# Designing a minibinder for an Aestuariispira esterase

The target is a lysophospholipase L1-like esterase from Aestuariispira.

Target sequence: MAVTHICFLGASTTEGQGDETGLGWPGRLMDLTYPATEGGRPAAYNLGVRGQTTRMQAKRWEAECLERLPDYGKCALVASFGLNDVARVDGGPPRVPMRRTLETVRAVMEKAGSLGEVLWLGPAPVDESVMPIVSEAGYEFLFTHEAIGELNQNYIRLAAELDIPYLDLFTPLLGDAGYLAALKANDGLHPTGDGYQIVAERVAVWDAWRCLTG

Starting binder: MSEEDIDKMYKIEKKLREYLREKGYSESEIESASQIAIFLYLYAAGGLSKDKEAFLRIIKFLTDLYSKEHVKIVLEFLKENTDLDFSFEELVI

Co-folded model of the target and the binder:
Amino acid sequence: MAVTHICFLGASTTEGQGDETGLGWPGRLMDLTYPATEGGRPAAYNLGVRGQTTRMQAKRWEAECLERLPDYGKCALVASFGLNDVARVDGGPPRVPMRRTLETVRAVMEKAGSLGEVLWLGPAPVDESVMPIVSEAGYEFLFTHEAIGELNQNYIRLAAELDIPYLDLFTPLLGDAGYLAALKANDGLHPTGDGYQIVAERVAVWDAWRCLTG
Amino acid sequence: MSEEDIDKMYKIEKKLREYLREKGYSESEIESASQIAIFLYLYAAGGLSKDKEAFLRIIKFLTDLYSKEHVKIVLEFLKENTDLDFSFEELVI
Repeated sequence: MAVTHICFLGASTTEGQGDETGLGWPGRLMDLTYPATEGGRPAAYNLGVRGQTTRMQAKRWEAECLERLPDYGKCALVASFGLNDVARVDGGPPRVPMRRTLETVRAVMEKAGSLGEVLWLGPAPVDESVMPIVSEAGYEFLFTHEAIGELNQNYIRLAAELDIPYLDLFTPLLGDAGYLAALKANDGLHPTGDGYQIVAERVAVWDAWRCLTG
Repeated sequence: MSEEDIDKMYKIEKKLREYLREKGYSESEIESASQIAIFLYLYAAGGLSKDKEAFLRIIKFLTDLYSKEHVKIVLEFLKENTDLDFSFEELVI
């Protein structure tokens, strides 16, 4: 049975902040996978909310998905979260300590399988040369590749433990000149649309996505 | 940040959740308070709460994300239930 309904979970990079088209990588991924000349495009819901940690997402994901993922469909959840957890605000600790992040994500991912097939995307890198970034309200947010890399490695281990397909975006995007240029063209955290297209293209050729959508 | 600090933070968080349940707060409110408490505990355990101006900016950050009421409740709880230094009198919320 072909997939019928997909929820995309995450924060600002799932929401598509910085994408001039408003599509983000989820919208671009759907366009790549289901061109307008073909039928059978599933309902797709972008549930990204800017600035949220995994703790904030844990409060809303299930209710939001239950409203969108019917019992009669072949449903999927594509999750990408935790980048905001590792951010340090004004020189302080990470917004969420790693142990709490992993506990939170484990609980979400274990329950998510009851609503549909679960796919997991790792965090993308940032432009460290412009860190910390400063919000409009004046708060400094520091993201480092050391912290993001640690999150990625913990997610790889956890995904293997939970038998959930995981796509490591961090490692290949660190060496992707187009992605790095898209970060520099914006704020160093959120790429322009060119960067979101690169993410979408990597997801489109990922075996787990092709199996879900094929 | 040390594993000891994280272990102490979890113990305080558990105590906070119990306290708020006894006061009749909803599980959603308790979760918000827990998120505030984790951040503030670790911020103060790192000694950063001693810089009053920087600490007030962090309080403003938390009130922008959560409610002023919940930030205030957590600050009072941490002052009463930890040996961490929260030296301020004019917490404007």

Every structure here, and every gain, loss or lack of change in affinity, is computed rather than measured.

## Helices 2 and 3 along the target's loops

What does the replacement I58L do in the binder's third helix? It is expected to reduce affinity sharply relative to the starting design, which remains the template. Ile58 rests against the target's Val89, whereas leucine finds no lasting contact. The two are isomers, so shape probably matters more than hydrophobicity alone.

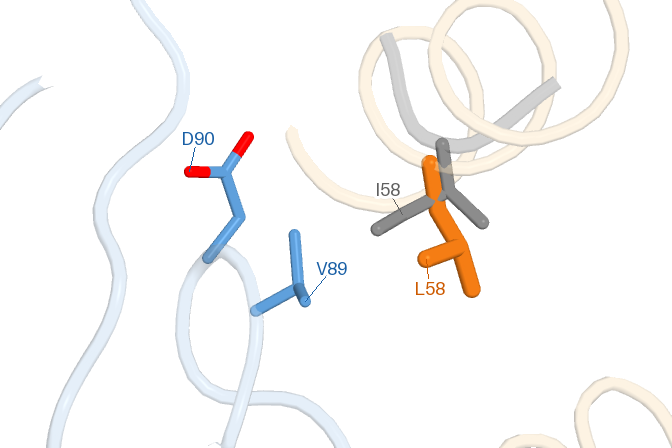
I58L near the target's Val89 and Asp90, with the old side chain gray, the new one orange and target residues blue. Dashes in these pictures mark polar contacts in a single prediction; the text follows the consensus of the predictions, so the two can differ.

How about I58V at the same position? This candidate is also expected to reduce affinity, though less severely, and is set aside. Valine branches close to the backbone as isoleucine does, but it is a carbon shorter and also loses the target's Val89. Both branching and reach may count here.

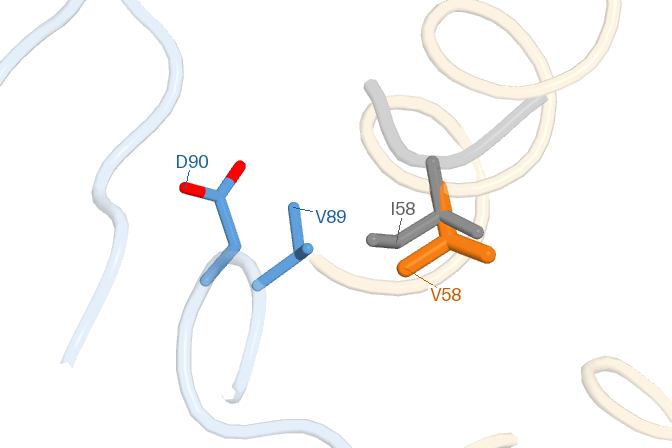
I58V near the target's Val89 and Asp90.

What follows from Y43M in helix 2? A large drop in affinity is expected, so Tyr43 stays. Its ring lies against the target's Gly92 and Pro93, while methionine keeps only the proline. A flat ring plausibly covers this loop better than a flexible chain. The binder's Glu3 also loses its salt bridge to the target's Arg99.

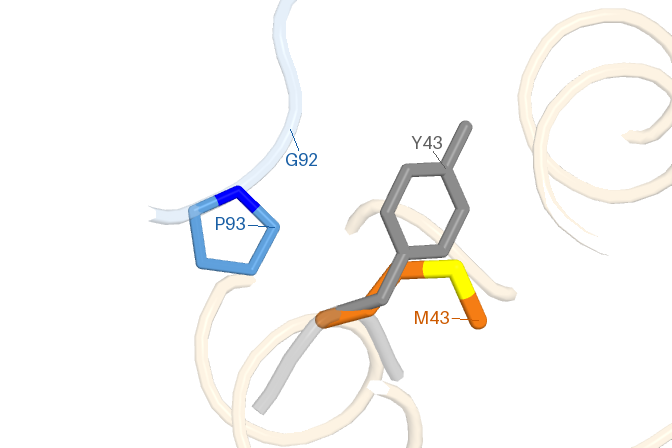
Y43M beside the target's Gly92 and Pro93.

Does K60R in helix 3 make a difference? It is expected to enhance affinity, and this candidate becomes the template. Lys60 only grazes the target's Tyr139, but with arginine a backbone hydrogen bond links the two positions. The binder's Tyr10 also gains a hydrogen bond to the target's Glu103. Since the charge is unchanged, the benefit may come from a small shift in how the binder sits.

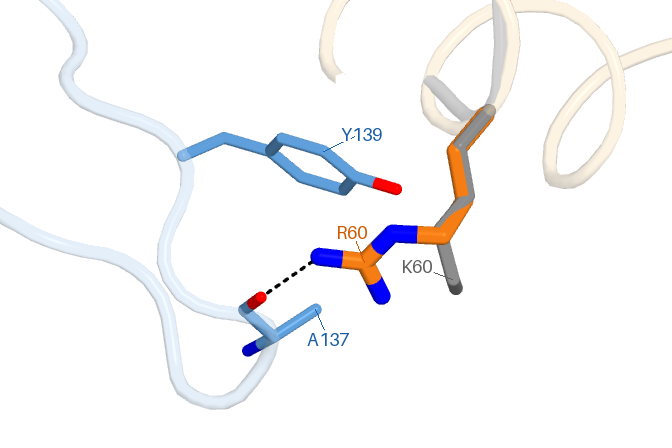
K60R beside the target's Ala137 and Tyr139.

## Helix 2 and the target's basic residues

What happens when I38E puts a charge into helix 2? Affinity is expected to rise substantially, and the new template carries both K60R and I38E. Isoleucine lies against the target's Pro97, whereas glutamate forms salt bridges with the target's Arg55 and Arg100. The binder's Ser34 gains a hydrogen bond to Arg55, and its Arg17 no longer sits near the like-charged Arg100.

An acid suits this positive patch, although with so many contacts shifting, the bridges need not be the cause. The binder's Leu48 and Ile58 even lose their contacts with the target's Gly92 and Val89, so touching Val89 may not fully explain the earlier preference for Ile58.

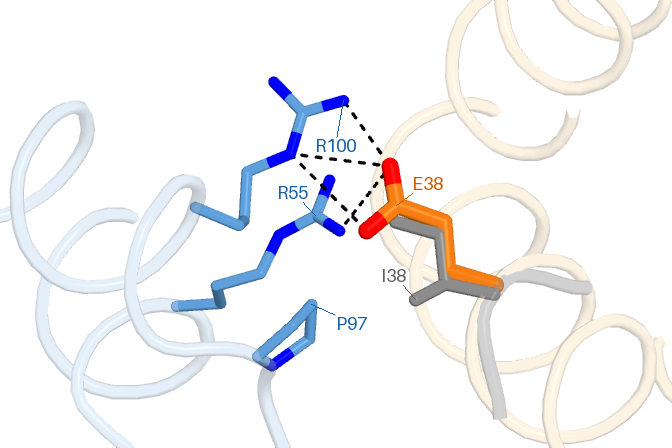
I38E among the target's Arg55, Pro97 and Arg100.

And S32D, on the same helix? Affinity is expected to stay about the same, so the template stands. Serine's hydrogen bond to the target's Lys59 becomes a salt bridge. Charged groups give up favorable contact with water when they pair, which may cancel the added attraction.

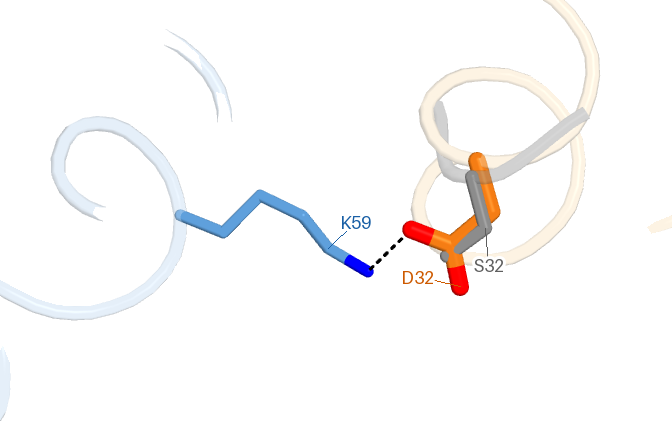
S32D beside the target's Lys59.

## Helix 3 around the target's Tyr139

How does the binder respond to F61L? Little change in affinity is expected, and Phe61 is kept. Its ring touches the target's Val89, Arg95, Tyr139 and Phe141. Leucine retains Val89 and Tyr139, along with the backbone hydrogen bond to Tyr139. The binder's Asp64 loses its hydrogen bond to that tyrosine, and its Leu65 leaves the target's Met56. The surviving contacts are apparently enough.

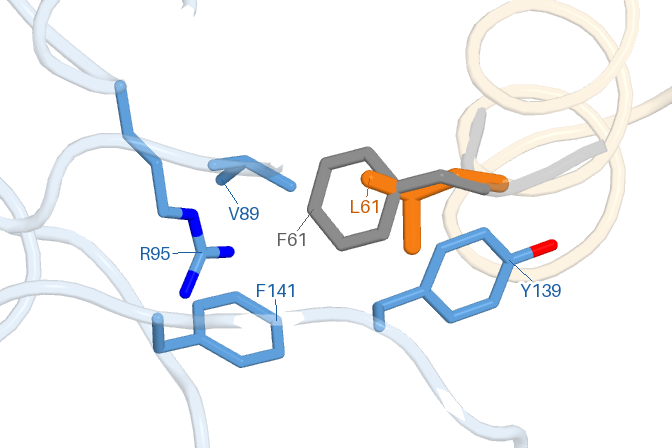
F61L among the target's Val89, Arg95, Tyr139 and Phe141.

What about R57H, a helical turn away? This replacement is expected to be roughly neutral for affinity and is not adopted. Arginine forms a salt bridge with the target's Asp90 and a hydrogen bond to the backbone of its Gly138. Histidine instead hydrogen-bonds to Asp90 and leans on the target's Tyr139, while the binder's Ile58 comes to touch Asp90. These contacts may compensate for the lost pairing.

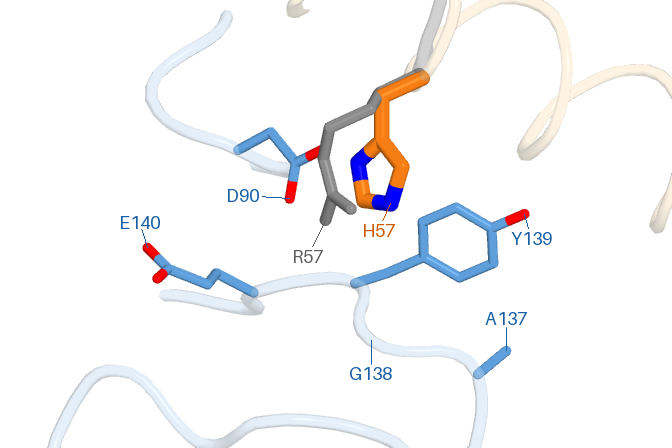
R57H near the target's Asp90, Ala137, Gly138, Tyr139 and Glu140.

## Helices 1 and 2 facing the target's arginines

Does lengthening an acid in helix 1 with D7E matter? The expected affinity hardly moves, and Asp7 remains. Either acid forms a salt bridge with the target's Arg99. The binder's Glu3 and Ile6 lose their contacts with that arginine at no evident cost, suggesting a tolerant site.

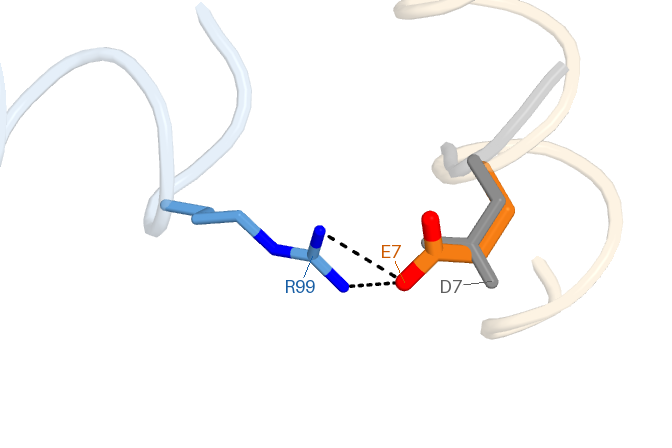
D7E beside the target's Arg99.

What comes of reversing a charge on that helix with E13K? It is expected to reduce affinity greatly, and the template is unchanged. Glu13 pairs with the target's Arg100, while lysine brings positive charge close to both Arg100 and the target's Arg55. The binder's Met9 also loses the target's Pro97, and its Tyr10 loses a hydrogen bond to the Arg100 backbone. Losing the acid is a likely cause, perhaps compounded by repulsion.

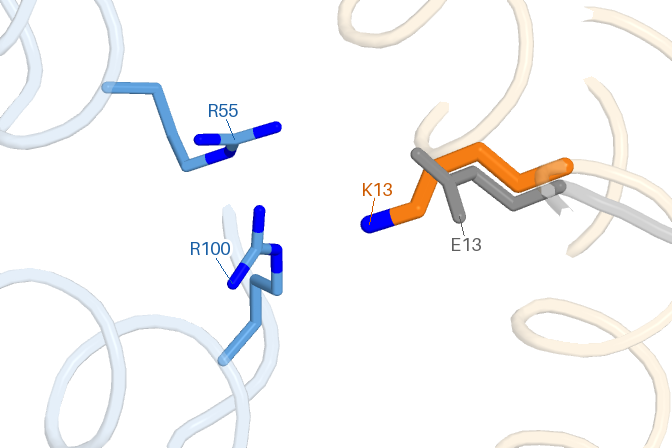
E13K near the target's Arg55 and Arg100.

What if E38G removes a side chain from helix 2 altogether? Affinity is expected to hold about level, and Glu38 is retained. Glycine gives up the salt bridges to the target's Arg55 and Arg100 and makes no stable contact. However, the binder's Glu13 now pairs with Arg55 and may take over part of the job. The Glu38 bridges are evidently dispensable in the model.

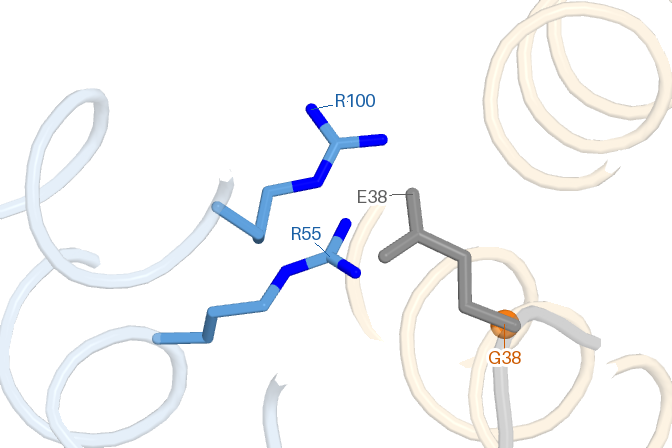
E38G near the target's Arg55 and Arg100.

And if E38W puts a bulky ring there? Again, no appreciable change in affinity is expected, and the template stays. Tryptophan trades the bridges for packing against the target's Pro97 and Arg100, and the binder's Glu13 again picks up Arg55. The Met9 and Tyr10 contacts lost with E13K disappear here too, so they probably do not explain that penalty.

Glutamate, glycine and tryptophan thus perform alike, and each lets an acid at position 38 or 13 reach the target's Arg55. That may be their shared advantage over isoleucine, though the contacts do not settle it.

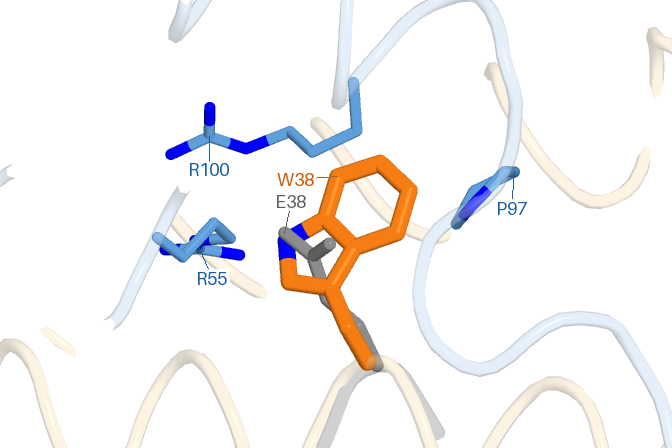
E38W among the target's Arg55, Pro97 and Arg100.

What is the effect of D7N in helix 1? It is expected to leave affinity essentially unaltered and is not carried forward. The salt bridge to the target's Arg99 becomes a hydrogen bond. With aspartate, glutamate and asparagine all comparable, a polar partner seems sufficient.

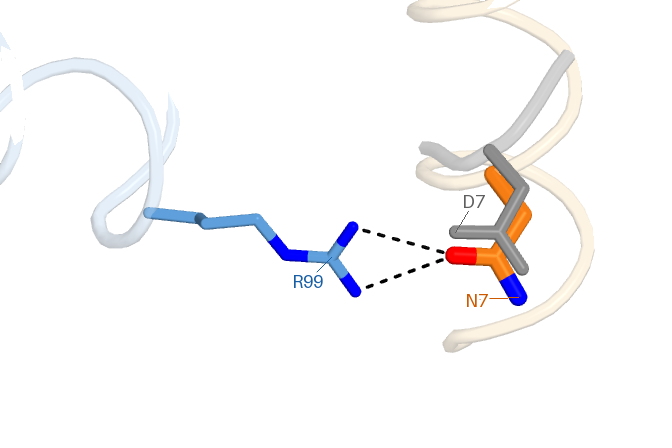
D7N beside the target's Arg99.

How does E3V, near the start of that helix, fare? Expected affinity is much as before, so Glu3 stays. Valine drops the salt bridge to the target's Arg99 and adds no lasting contact. The binder's Asp7 still pairs with Arg99, which may make Glu3 redundant.

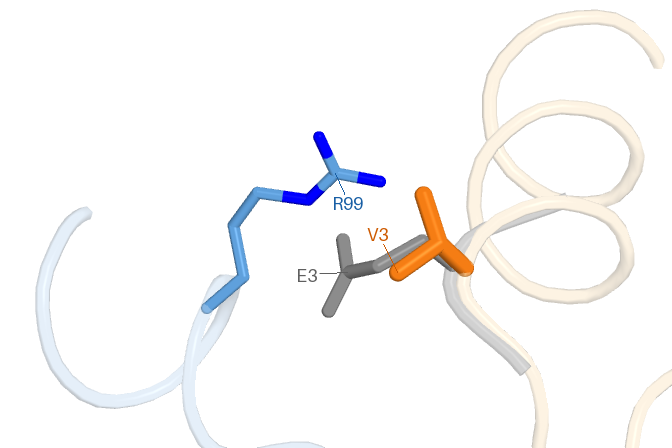
E3V near the target's Arg99.

What does E13L do in helix 1? This candidate is expected to reduce affinity steeply and is discarded. Leucine loses the salt bridge to the target's Arg100 and makes no steady contact. The same Met9 and Tyr10 contacts vanish, as does the hydrogen bond from the binder's Ser34 to the target's Arg55. Because an uncharged residue and a positive one both carry large penalties, the missing acid is the simplest explanation.

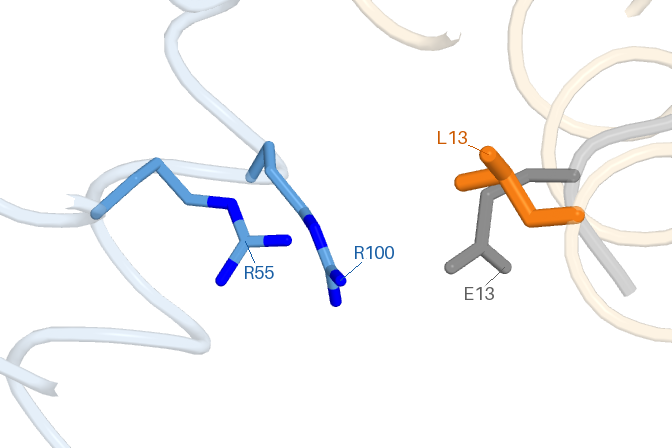
E13L near the target's Arg55 and Arg100.

## The whole interface

The best design carries I38E and K60R, and is expected to bind far more strongly than the starting one.

Final binder: MSEEDIDKMYKIEKKLREYLREKGYSESEIESASQIAEFLYLYAAGGLSKDKEAFLRIIRFLTDLYSKEHVKIVLEFLKENTDLDFSFEELVI

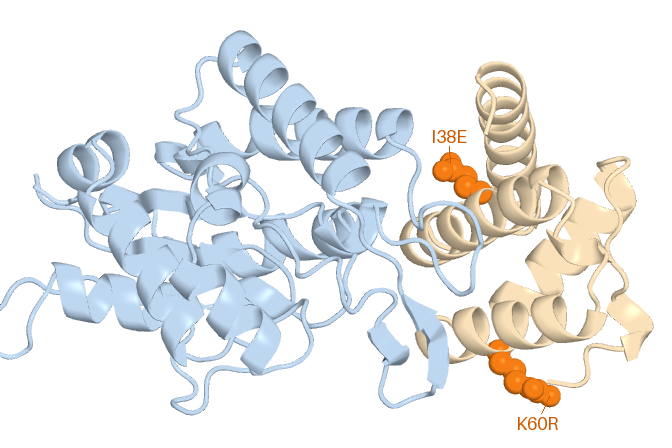
The final complex, with the target pale blue, the binder pale orange and the side chains that differ from the start as orange spheres.

The predictions favor acidic character opposite the target's Arg55 and Arg100. Above all, they favor glutamate at binder position 13, where lysine and leucine are best avoided. At position 38, they prefer glutamate to isoleucine, although glycine and tryptophan serve about as well.

Along the target's loop from Val89 to Pro93, the predictions favor the binder's Tyr43 over methionine and its Ile58 over leucine or valine, both tested only in the starting design. They also prefer arginine to lysine at position 60, near the target's Tyr139. Binder positions 3, 7, 32, 57 and 61 tolerate the single replacements tried, so the number of salt bridges alone is a poor guide to predicted affinity.